# Substitutions in a nanobody against a bacterial cysteine methyltransferase

Target, a bacterial cysteine methyltransferase: MSREPSRKIKDKVLNAVNQIPYGNVVTYGMVGDHVGLIARTVGWIMASLNDEEMKKVPWHRVVGAGGTIPAIKYGFRGQVQIDRLIKEGFKQKNNRVIVEDKYYLW

Starting nanobody binder, numbered sequentially along its chain: QVQLVESGGGLVQAGGSLRLSCVVSGSIFSISDYGWYRQAPGKQRELVAAIFKGGTTYYVDSVKGRFTISKDNAKKTVYLQMNSLKPEDTADYFCNLQNFGGGRLNVWGQGTQVTVSS

The two are predicted to dock like this:
């Protein structure tokens, strides 16, 4: 049996992420609270996105607590995420983005 | 055992072109994501371009339109075509492999130097 999340669970996460508007972010925990998953499971789903899914949803708008970008230390995906957020009006400080009151609430 | 070997660096006049190569060992070539980074003296390493396993590419603004990342599955090689080179492109260039499957690989090459003279 595959350890990957079911398609139903993945679709719930992708649908929630797709609703995040330009210039806003949510945390992994906030997605989890919205769809009934723990933050770690949301993280695994986000890390598993293929190229078509990455084109369809604004995956870059899901950040760690306090605006952290966990993937930045391990390669280019985190840097791509930061670059996109900067273009959306966020400011960077070290390896995080400054969020202030730009959290989205469903 | 995954290894990345960069080549193609060298000295070139401003306005010139170079093509960097990153040869990847191992069976994971087609299922991995790749990036080219660069590091100039006294600066932090920065992403230049990325190619995801499905073929989608990304470029930082300073190289967009001048650099092209590509790959050849048969040769297990990732390329960076660098056109219209400027002195500010002078740096060590590094290939990076990421695979977020079960193993969570993050592998770097040793780099290749590019020097652009005015």
């Amino acid at each position: 049996m595959s350890r990957e999340p079911s398609r139903k669970i993945k679709d719930k996460v992708l649908n929630a992420v797709n609703q995040i508007p330009y210039g806003n972010v949510v945390t992994y925990g906030m997605v989890g609270d919205h769809v009934g998953l723990i933050a770690r499971t949301v993280g695994w789903i986000m890390a598993s996105l293929n190229d078509e899914e990455m084109k369809k949803v604004p995956w870059h708008r899901v950040v760690g607590a306090g605006g952290t970008i966990p993937a930045i230390k391990y390669g280019f995906r985190g840097q791509v995420q930061i670059d996109r957020l900067i273009k959306e009006g966020f400011k960077q400080k070290n390896n995080r983005v400054i969020v202030e009151d730009k959290y989205y609430l469903w | 055992q995954v290894q990345l070997v960069e080549s193609g660096g060298g000295l070139v006049q401003a306005g010139g072109s170079l093509r960097l190569s990153c040869v990847v060992s191992g069976s994971i070539f087609s299922i991995s994501d790749y990036g080219w980074y660069r590091q100039a003296p006294g600066k932090q390493r920065e992403l230049v371009a990325a190619i995801f396993k499905g073929g989608t590419t990304y470029y930082v603004d300073s190289v967009k339109g001048r650099f092209t990342i590509s790959k050849d599955n048969a040769k297990k090689t990732v390329y960076l075509q660098m056109n219209s080179l400027k002195p500010e492109d002078t740096a060590d260039y590094f290939c990076n492999l990421q695979n977020f499957g079960g193993g969570r690989l993050n592998v770097w090459g040793q780099g290749t130097q590019v020097t652009v003279s005015s």

All structures here were computed rather than measured, so every effect on binding is a prediction.

## 1. Phe52Trp + Thr56Ser + Gln98Thr

All told, this mutant was predicted to bind far more strongly than the starting design, and it became the current lead. In CDR2, the larger Trp52 ring kept contact with target Met54 and Phe76 and also reached Asp51. Ser56 retained a hydrogen bond to target Lys55 but now rested against Asp51. In CDR3, Thr98 gave up glutamine's hydrogen bond to the target Tyr74 backbone. Broader coverage by tryptophan may have helped, though no substitution was tested alone.

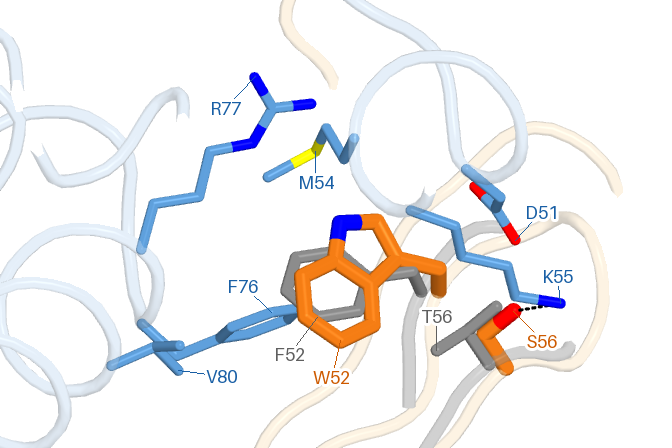
Phe52Trp and Thr56Ser near target Asp51, Met54, Lys55 and Phe76, with old side chains gray, new ones orange and target residues blue. Here and below, any dashes link polar atoms that lie close in one sampled model; the text goes by what most predictions agree on, which may be fewer bonds.

## 2. Tyr34Trp + Thr98Ser + Asn106Gly

Per the model, binding moved sharply downward from the current lead, with no reliable docking arrangement. Tyr34 in CDR1 and Thr98 and Asn106 in CDR3 had only grazed target Phe76, Gly75 and Lys73, respectively, so their contacts did not explain the loss.

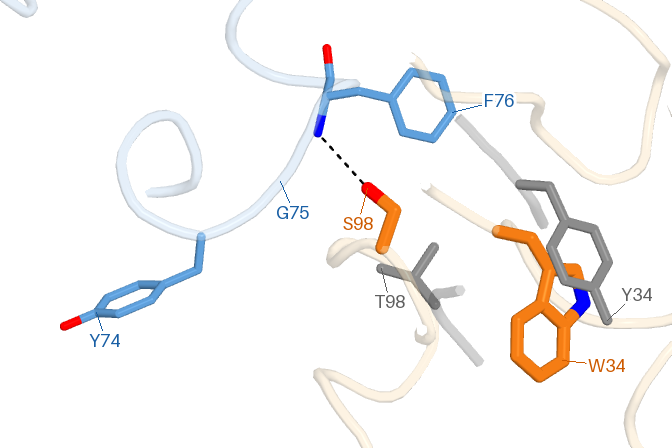
Thr98Ser and Tyr34Trp near target Tyr74, Gly75 and Phe76.

## 3. Ala50Leu + Lys53Asn + Tyr58Trp

The model suggested that these CDR2 substitutions left affinity much lower, and it could not place the binder with confidence. Ala50 had lain against target Phe76, while Tyr58 had touched Val80 and hydrogen-bonded to Asp83. Larger side chains may have crowded either site. Lys53 had only brushed target Asp51.

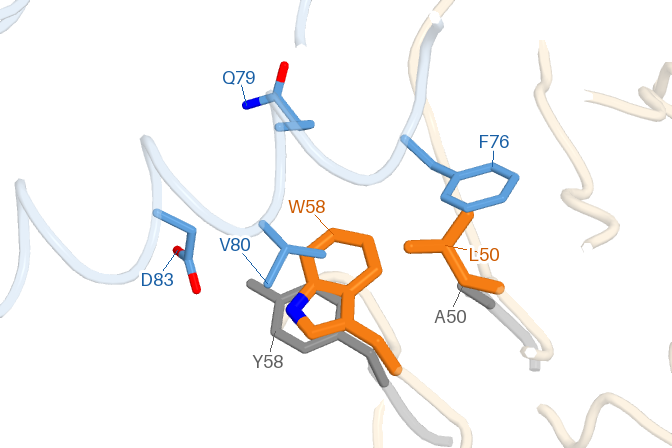
Tyr58Trp and Ala50Leu near target Phe76, Val80 and Asp83.

## 4. Tyr34Arg + Ser56Thr + Arg104Lys

Carrying these substitutions, the modeled complex appeared far less stable than the current lead, and its geometry was uncertain. Ser56 had contacted target Asp51 and Lys55, but the starting design had accommodated threonine there. Tyr34 and CDR3's Arg104 had scarcely met the target, leaving the cause unclear.

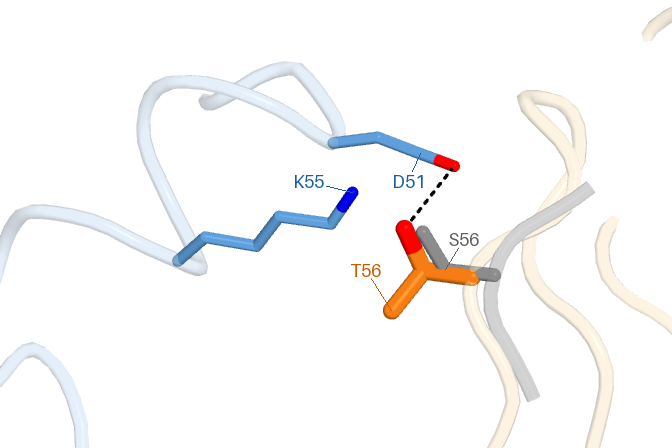
Ser56Thr beside target Asp51 and Lys55.

## 5. Asp33Glu

With Asp33Glu, predicted affinity rose, and this mutant became the current lead. Asp33 in CDR1 had rested on target Phe76, but no longer formed the salt bridge to Arg77 seen in the starting design. Glu33 kept the ring contact and restored the bridge, probably because its extra methylene brought the carboxylate within reach.

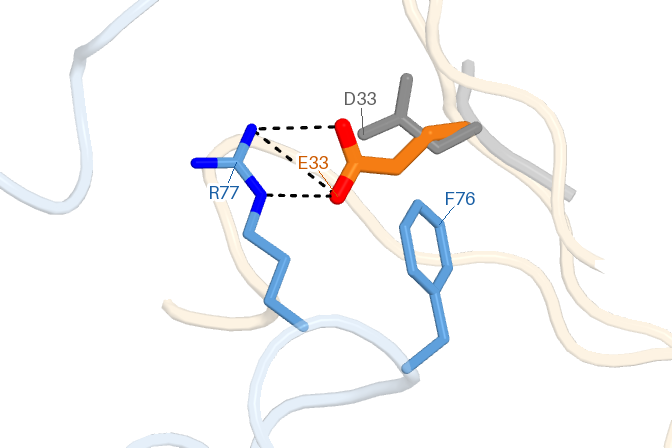
Asp33Glu beside target Phe76 and Arg77.

## 6. Ala50Val + Ile51Trp + Gly101Trp

As a result of these substitutions, predicted affinity decreased steeply, and no dependable complex emerged. Ala50 had sat against target Phe76, with Ile51 at its margin, while Gly101 in CDR3 had skimmed target Ala47, Tyr74 and Arg77. All three replacements added bulk, so crowding was plausible.

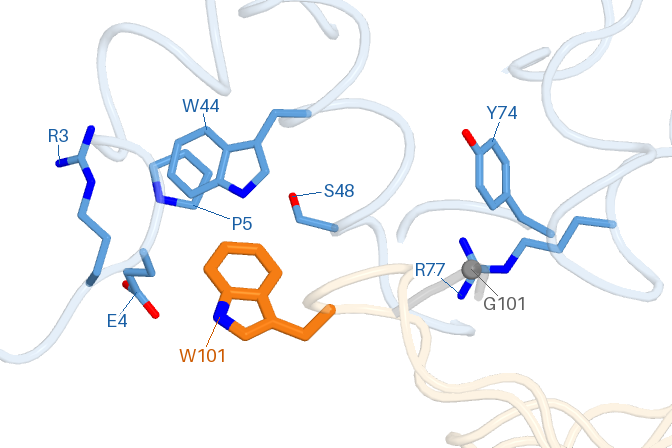
Gly101Trp, laid onto the earlier design's pose, near target Trp44, Tyr74 and Arg77.

## 7. Ser56Asn + Thr98Glu + Gly102Gln

Overall, this mutant was predicted to bind more weakly than the current lead. Asn56, like serine, hydrogen-bonded to target Asp51, and it also bonded to Lys55. Glu98 gained contact with target Tyr74 and a hydrogen bond to the Gly75 backbone. Gln102 in CDR3 lost glycine's backbone bond to target Tyr74 and touched Met1 instead. The added contacts brought no net benefit, perhaps because polar groups pay a price for shedding water.

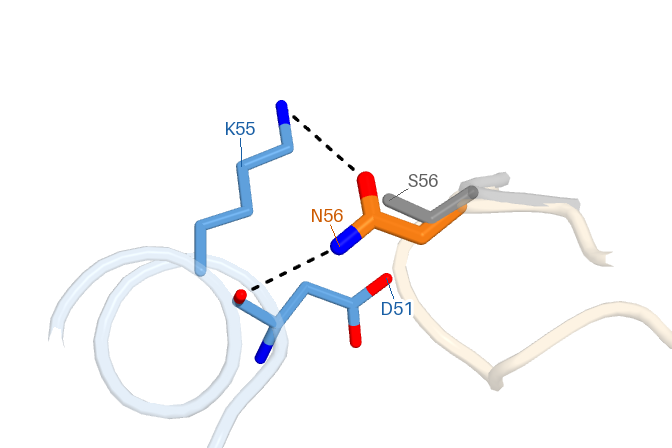
Ser56Asn beside target Asp51 and Lys55.

## 8. Ser56Thr + Tyr58Leu + Gly102Trp

In the model, binding dropped far below that of the current lead. Thr56 preserved the hydrogen bonds to target Asp51, but Leu58 kept only Val80 and lost Asp83. Trp102 gave up the backbone bond to target Tyr74, and the binder's Trp52 lost contact with Val80. Thinner coverage of the target's Val80–Asp83 helix may have contributed.

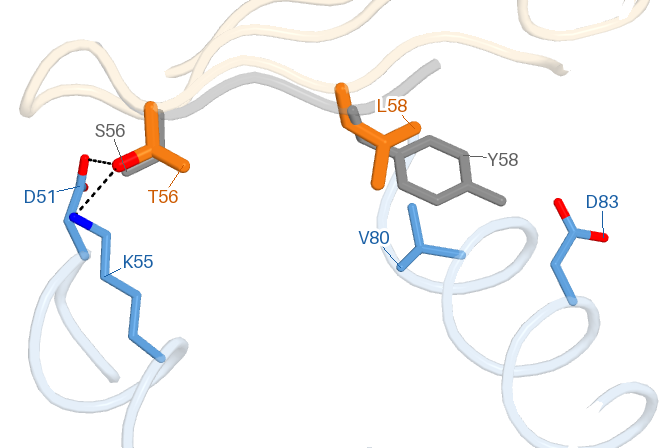
Ser56Thr and Tyr58Leu near target Asp51, Lys55, Val80 and Asp83.

## 9. Phe100Tyr

The model suggested that Phe100Tyr left affinity about where it was, and the current lead stayed. Phe100 in CDR3 had just brushed target Ala47, whereas tyrosine lay against Ala47, Ala71, Tyr74 and Arg77. The binder's Arg104 also gained contact with Tyr74. The hydroxyl appeared tolerated, but the wider contact gave no clear gain.

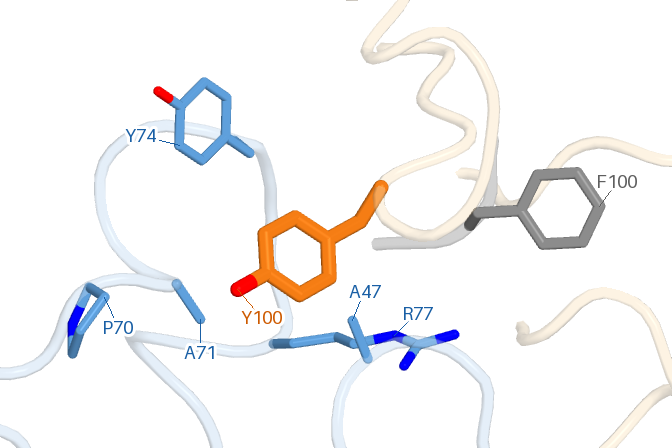
Phe100Tyr among target Ala47, Ala71, Tyr74 and Arg77.

## 10. Ile51Pro + Tyr58Trp + Thr98Leu

With these substitutions, the computed complex appeared much less stable than the current lead and had no trustworthy arrangement. Ile51 and Thr98 had made only glancing contacts, but proline could have distorted the CDR2 backbone. Tryptophan again replaced the tyrosine lying against target Val80 and Asp83, though neither mutant isolated its effect.

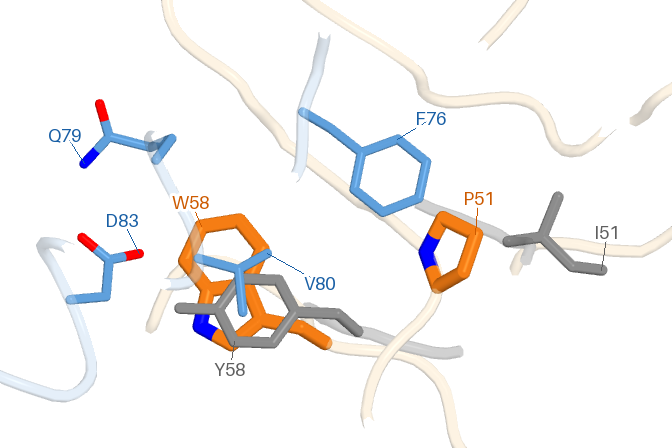
Tyr58Trp and Ile51Pro, laid onto the earlier design's pose, near target Phe76, Val80 and Asp83.

## 11. Tyr34Ser

With Tyr34Ser, predicted affinity stayed roughly level, and the current lead was retained. Both side chains left this position only marginally in contact with target Phe76, suggesting that the ring contributed little to binding.

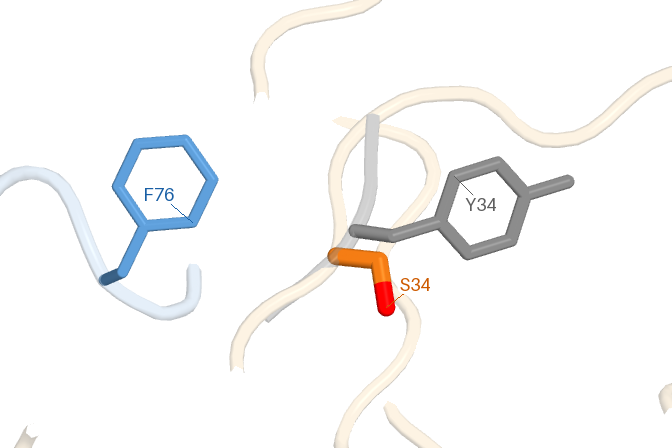
Tyr34Ser near target Phe76.

## 12. Tyr58Phe + Asn99Tyr + Gly102Arg

As a result of these substitutions, predicted affinity increased, making this mutant the current lead. Phe58 still covered target Val80 and Asp83 without tyrosine's hydrogen bond. Position 99 in CDR3 had no lasting target contact before or after, and Arg102 lost the backbone bond to target Tyr74. The binder's Thr98 settled against target Gly75. Both lost bonds therefore seemed dispensable here, but the source of the gain was unresolved.

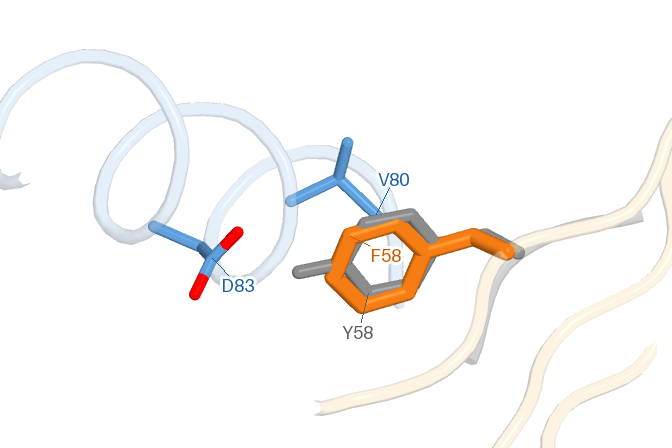
Tyr58Phe beside target Val80 and Asp83.

## 13. Gly35Ser + Gly54Thr + Asn106Asp

All told, this mutant was predicted to bind far more weakly. Ser35 in CDR1 pressed against target Phe76, which glycine had only skirted, while the binder's framework Tyr37 lost its packing against that ring. Thr54 in CDR2 replaced a backbone hydrogen bond to target Asp51 with a side-chain one. Asp106 lost the bond to the target Lys73 backbone, and Thr98 slipped off Gly75. Serine may have disturbed the fit around Phe76, although the other substitutions could also have mattered.

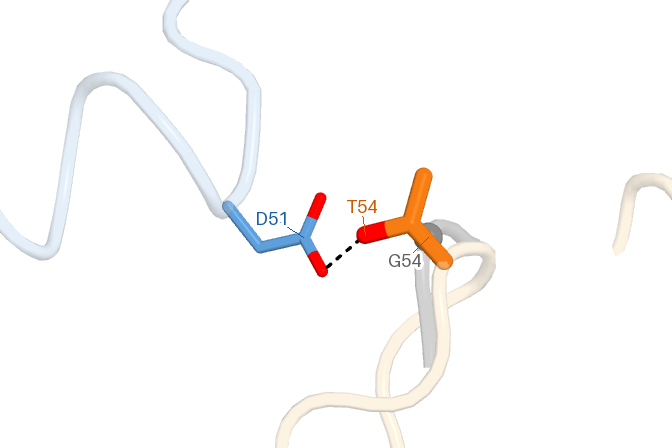
Gly54Thr beside target Asp51.

## 14. Glu33Tyr + Trp52Tyr + Arg104Tyr

Per the model, binding moved steeply downward, with no convincing placement of the binder. The substitutions removed Glu33's salt bridge to target Arg77, shrank the ring spanning target Asp51, Met54, Phe76 and Val80, and replaced the arginine resting on target Tyr74. Either of the first two changes could plausibly have been costly.

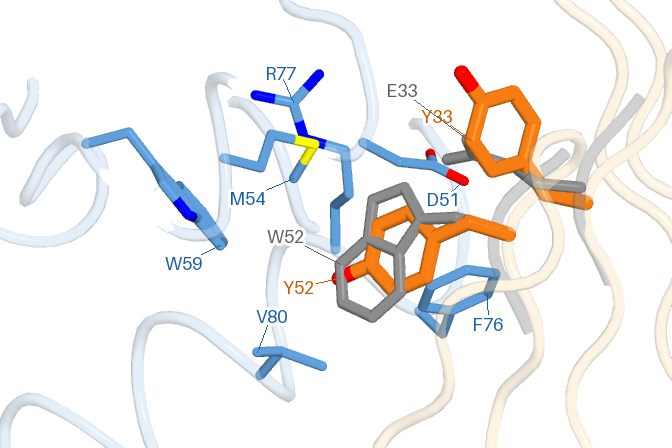
Trp52Tyr and Glu33Tyr near target Asp51, Met54, Phe76, Arg77 and Val80.

## 15. Gly35Gln

The model suggested that Gly35Gln alone left affinity far lower, and the binder had no well-defined position. Gly35 had hardly touched target Phe76, so its value probably lay in leaving room for that ring. This also fit the Gly35Ser mutant.

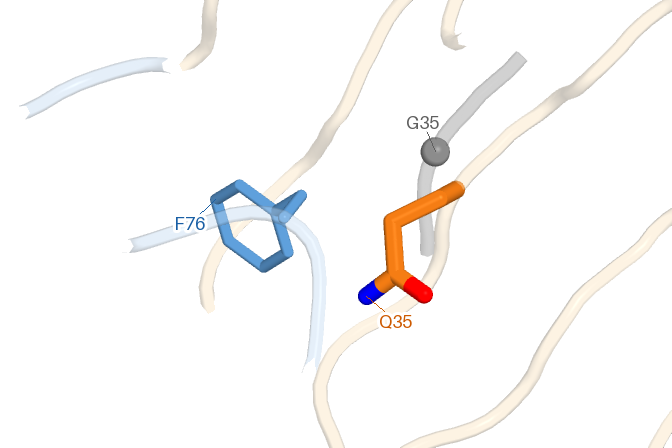
Gly35Gln near target Phe76.

## 16. Gly54Lys + Phe58Glu + Arg104Leu

Carrying these substitutions, the modeled complex appeared less stable than the current lead. Lys54 kept the backbone bond to target Asp51 and lay along Asn50, Asp51 and Glu52. Glu58 retained target Val80 but traded Asp83 for a salt bridge to Arg84, while Leu104 stayed on target Tyr74. The binder's Trp52 shifted from target Val80 toward Trp59 and Arg77. The new bridge may have been a poor exchange for an aromatic ring.

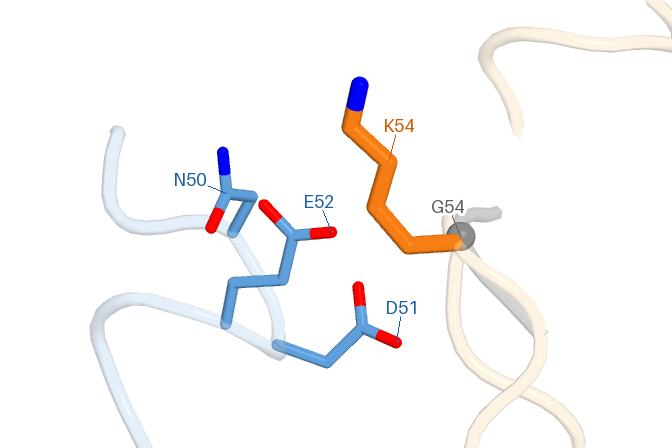
Gly54Lys beside target Asn50, Asp51 and Glu52.

## 17. Arg104Ile

With Arg104Ile, predicted affinity remained about the same, so the current lead stood. Isoleucine rested on target Tyr74 as arginine had, suggesting that this contact needed no positive charge. The binder's Phe100 gained contact with target Arg77, while Asn106 lost its bond to the target Lys73 backbone.

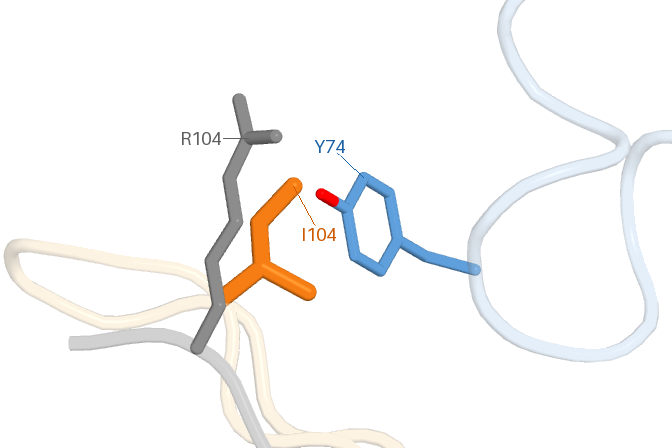
Arg104Ile beside target Tyr74.

## 18. Glu33Ile + Lys53Tyr + Arg104Tyr

As a result of these substitutions, predicted affinity decreased greatly, and the model found no credible complex. Isoleucine could not replace Glu33's salt bridge to target Arg77, a likely cost. Lys53 had only grazed target Asp51, and Arg104 had rested on Tyr74. The tyrosines' share of the loss remained unknown.

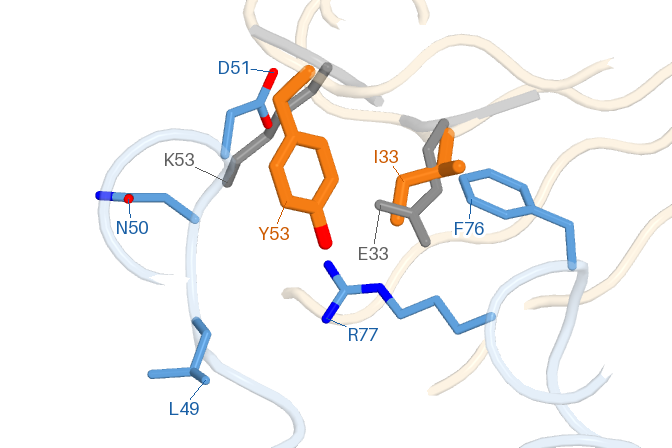
Lys53Tyr and Glu33Ile, laid onto the earlier design's pose, near target Asp51, Phe76 and Arg77.

## The final design and what the predictions favor

The best design was mutant 12, carrying Asp33Glu + Phe52Trp + Thr56Ser + Tyr58Phe + Gln98Thr + Asn99Tyr + Gly102Arg. It had a confidently modeled interface and was predicted to bind far more strongly than the starting design.

Final sequence: QVQLVESGGGLVQAGGSLRLSCVVSGSIFSISEYGWYRQAPGKQRELVAAIWKGGSTFYVDSVKGRFTISKDNAKKTVYLQMNSLKPEDTADYFCNLTYFGRGRLNVWGQGTQVTVSS

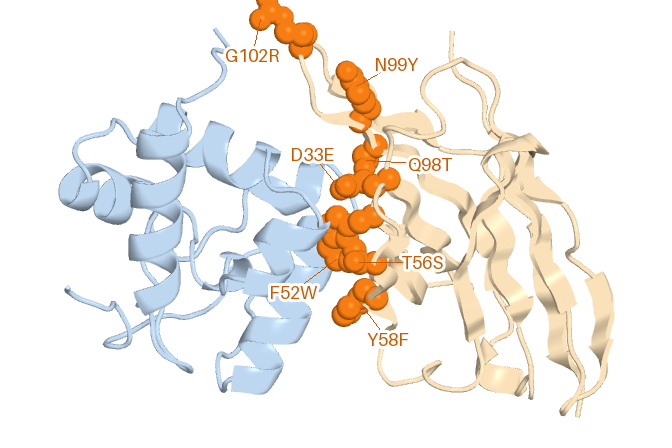
The final complex, with the target pale blue, the binder pale orange and side chains that differ from the start as orange spheres.

The predictions favored a binder built around target Phe76, enclosing it with Glu33, Tyr37, Leu47, Ala50 and Trp52 while Gly35 left it room. The clearest single gain came from glutamate at binder position 33, long enough to pair with target Arg77.

In CDR2, the favored design used a broad tryptophan at 52 and a phenyl ring at 58 against target Val80 and Asp83. Gly54, Gly55 and Ser56 offered hydrogen bonds to target Asp51, and framework Asp61 paired with target Lys87. CDR3 looked more permissive, accepting either phenylalanine or tyrosine at 100 and either arginine or isoleucine at 104.

The predictions argued most directly against bulk at binder position 35. Enlarging Ala50, removing the acid at 33, or putting leucine, glutamate or tryptophan at 58 also accompanied losses, though only in combination with other substitutions. Extra contacts alone did not reliably improve predicted binding.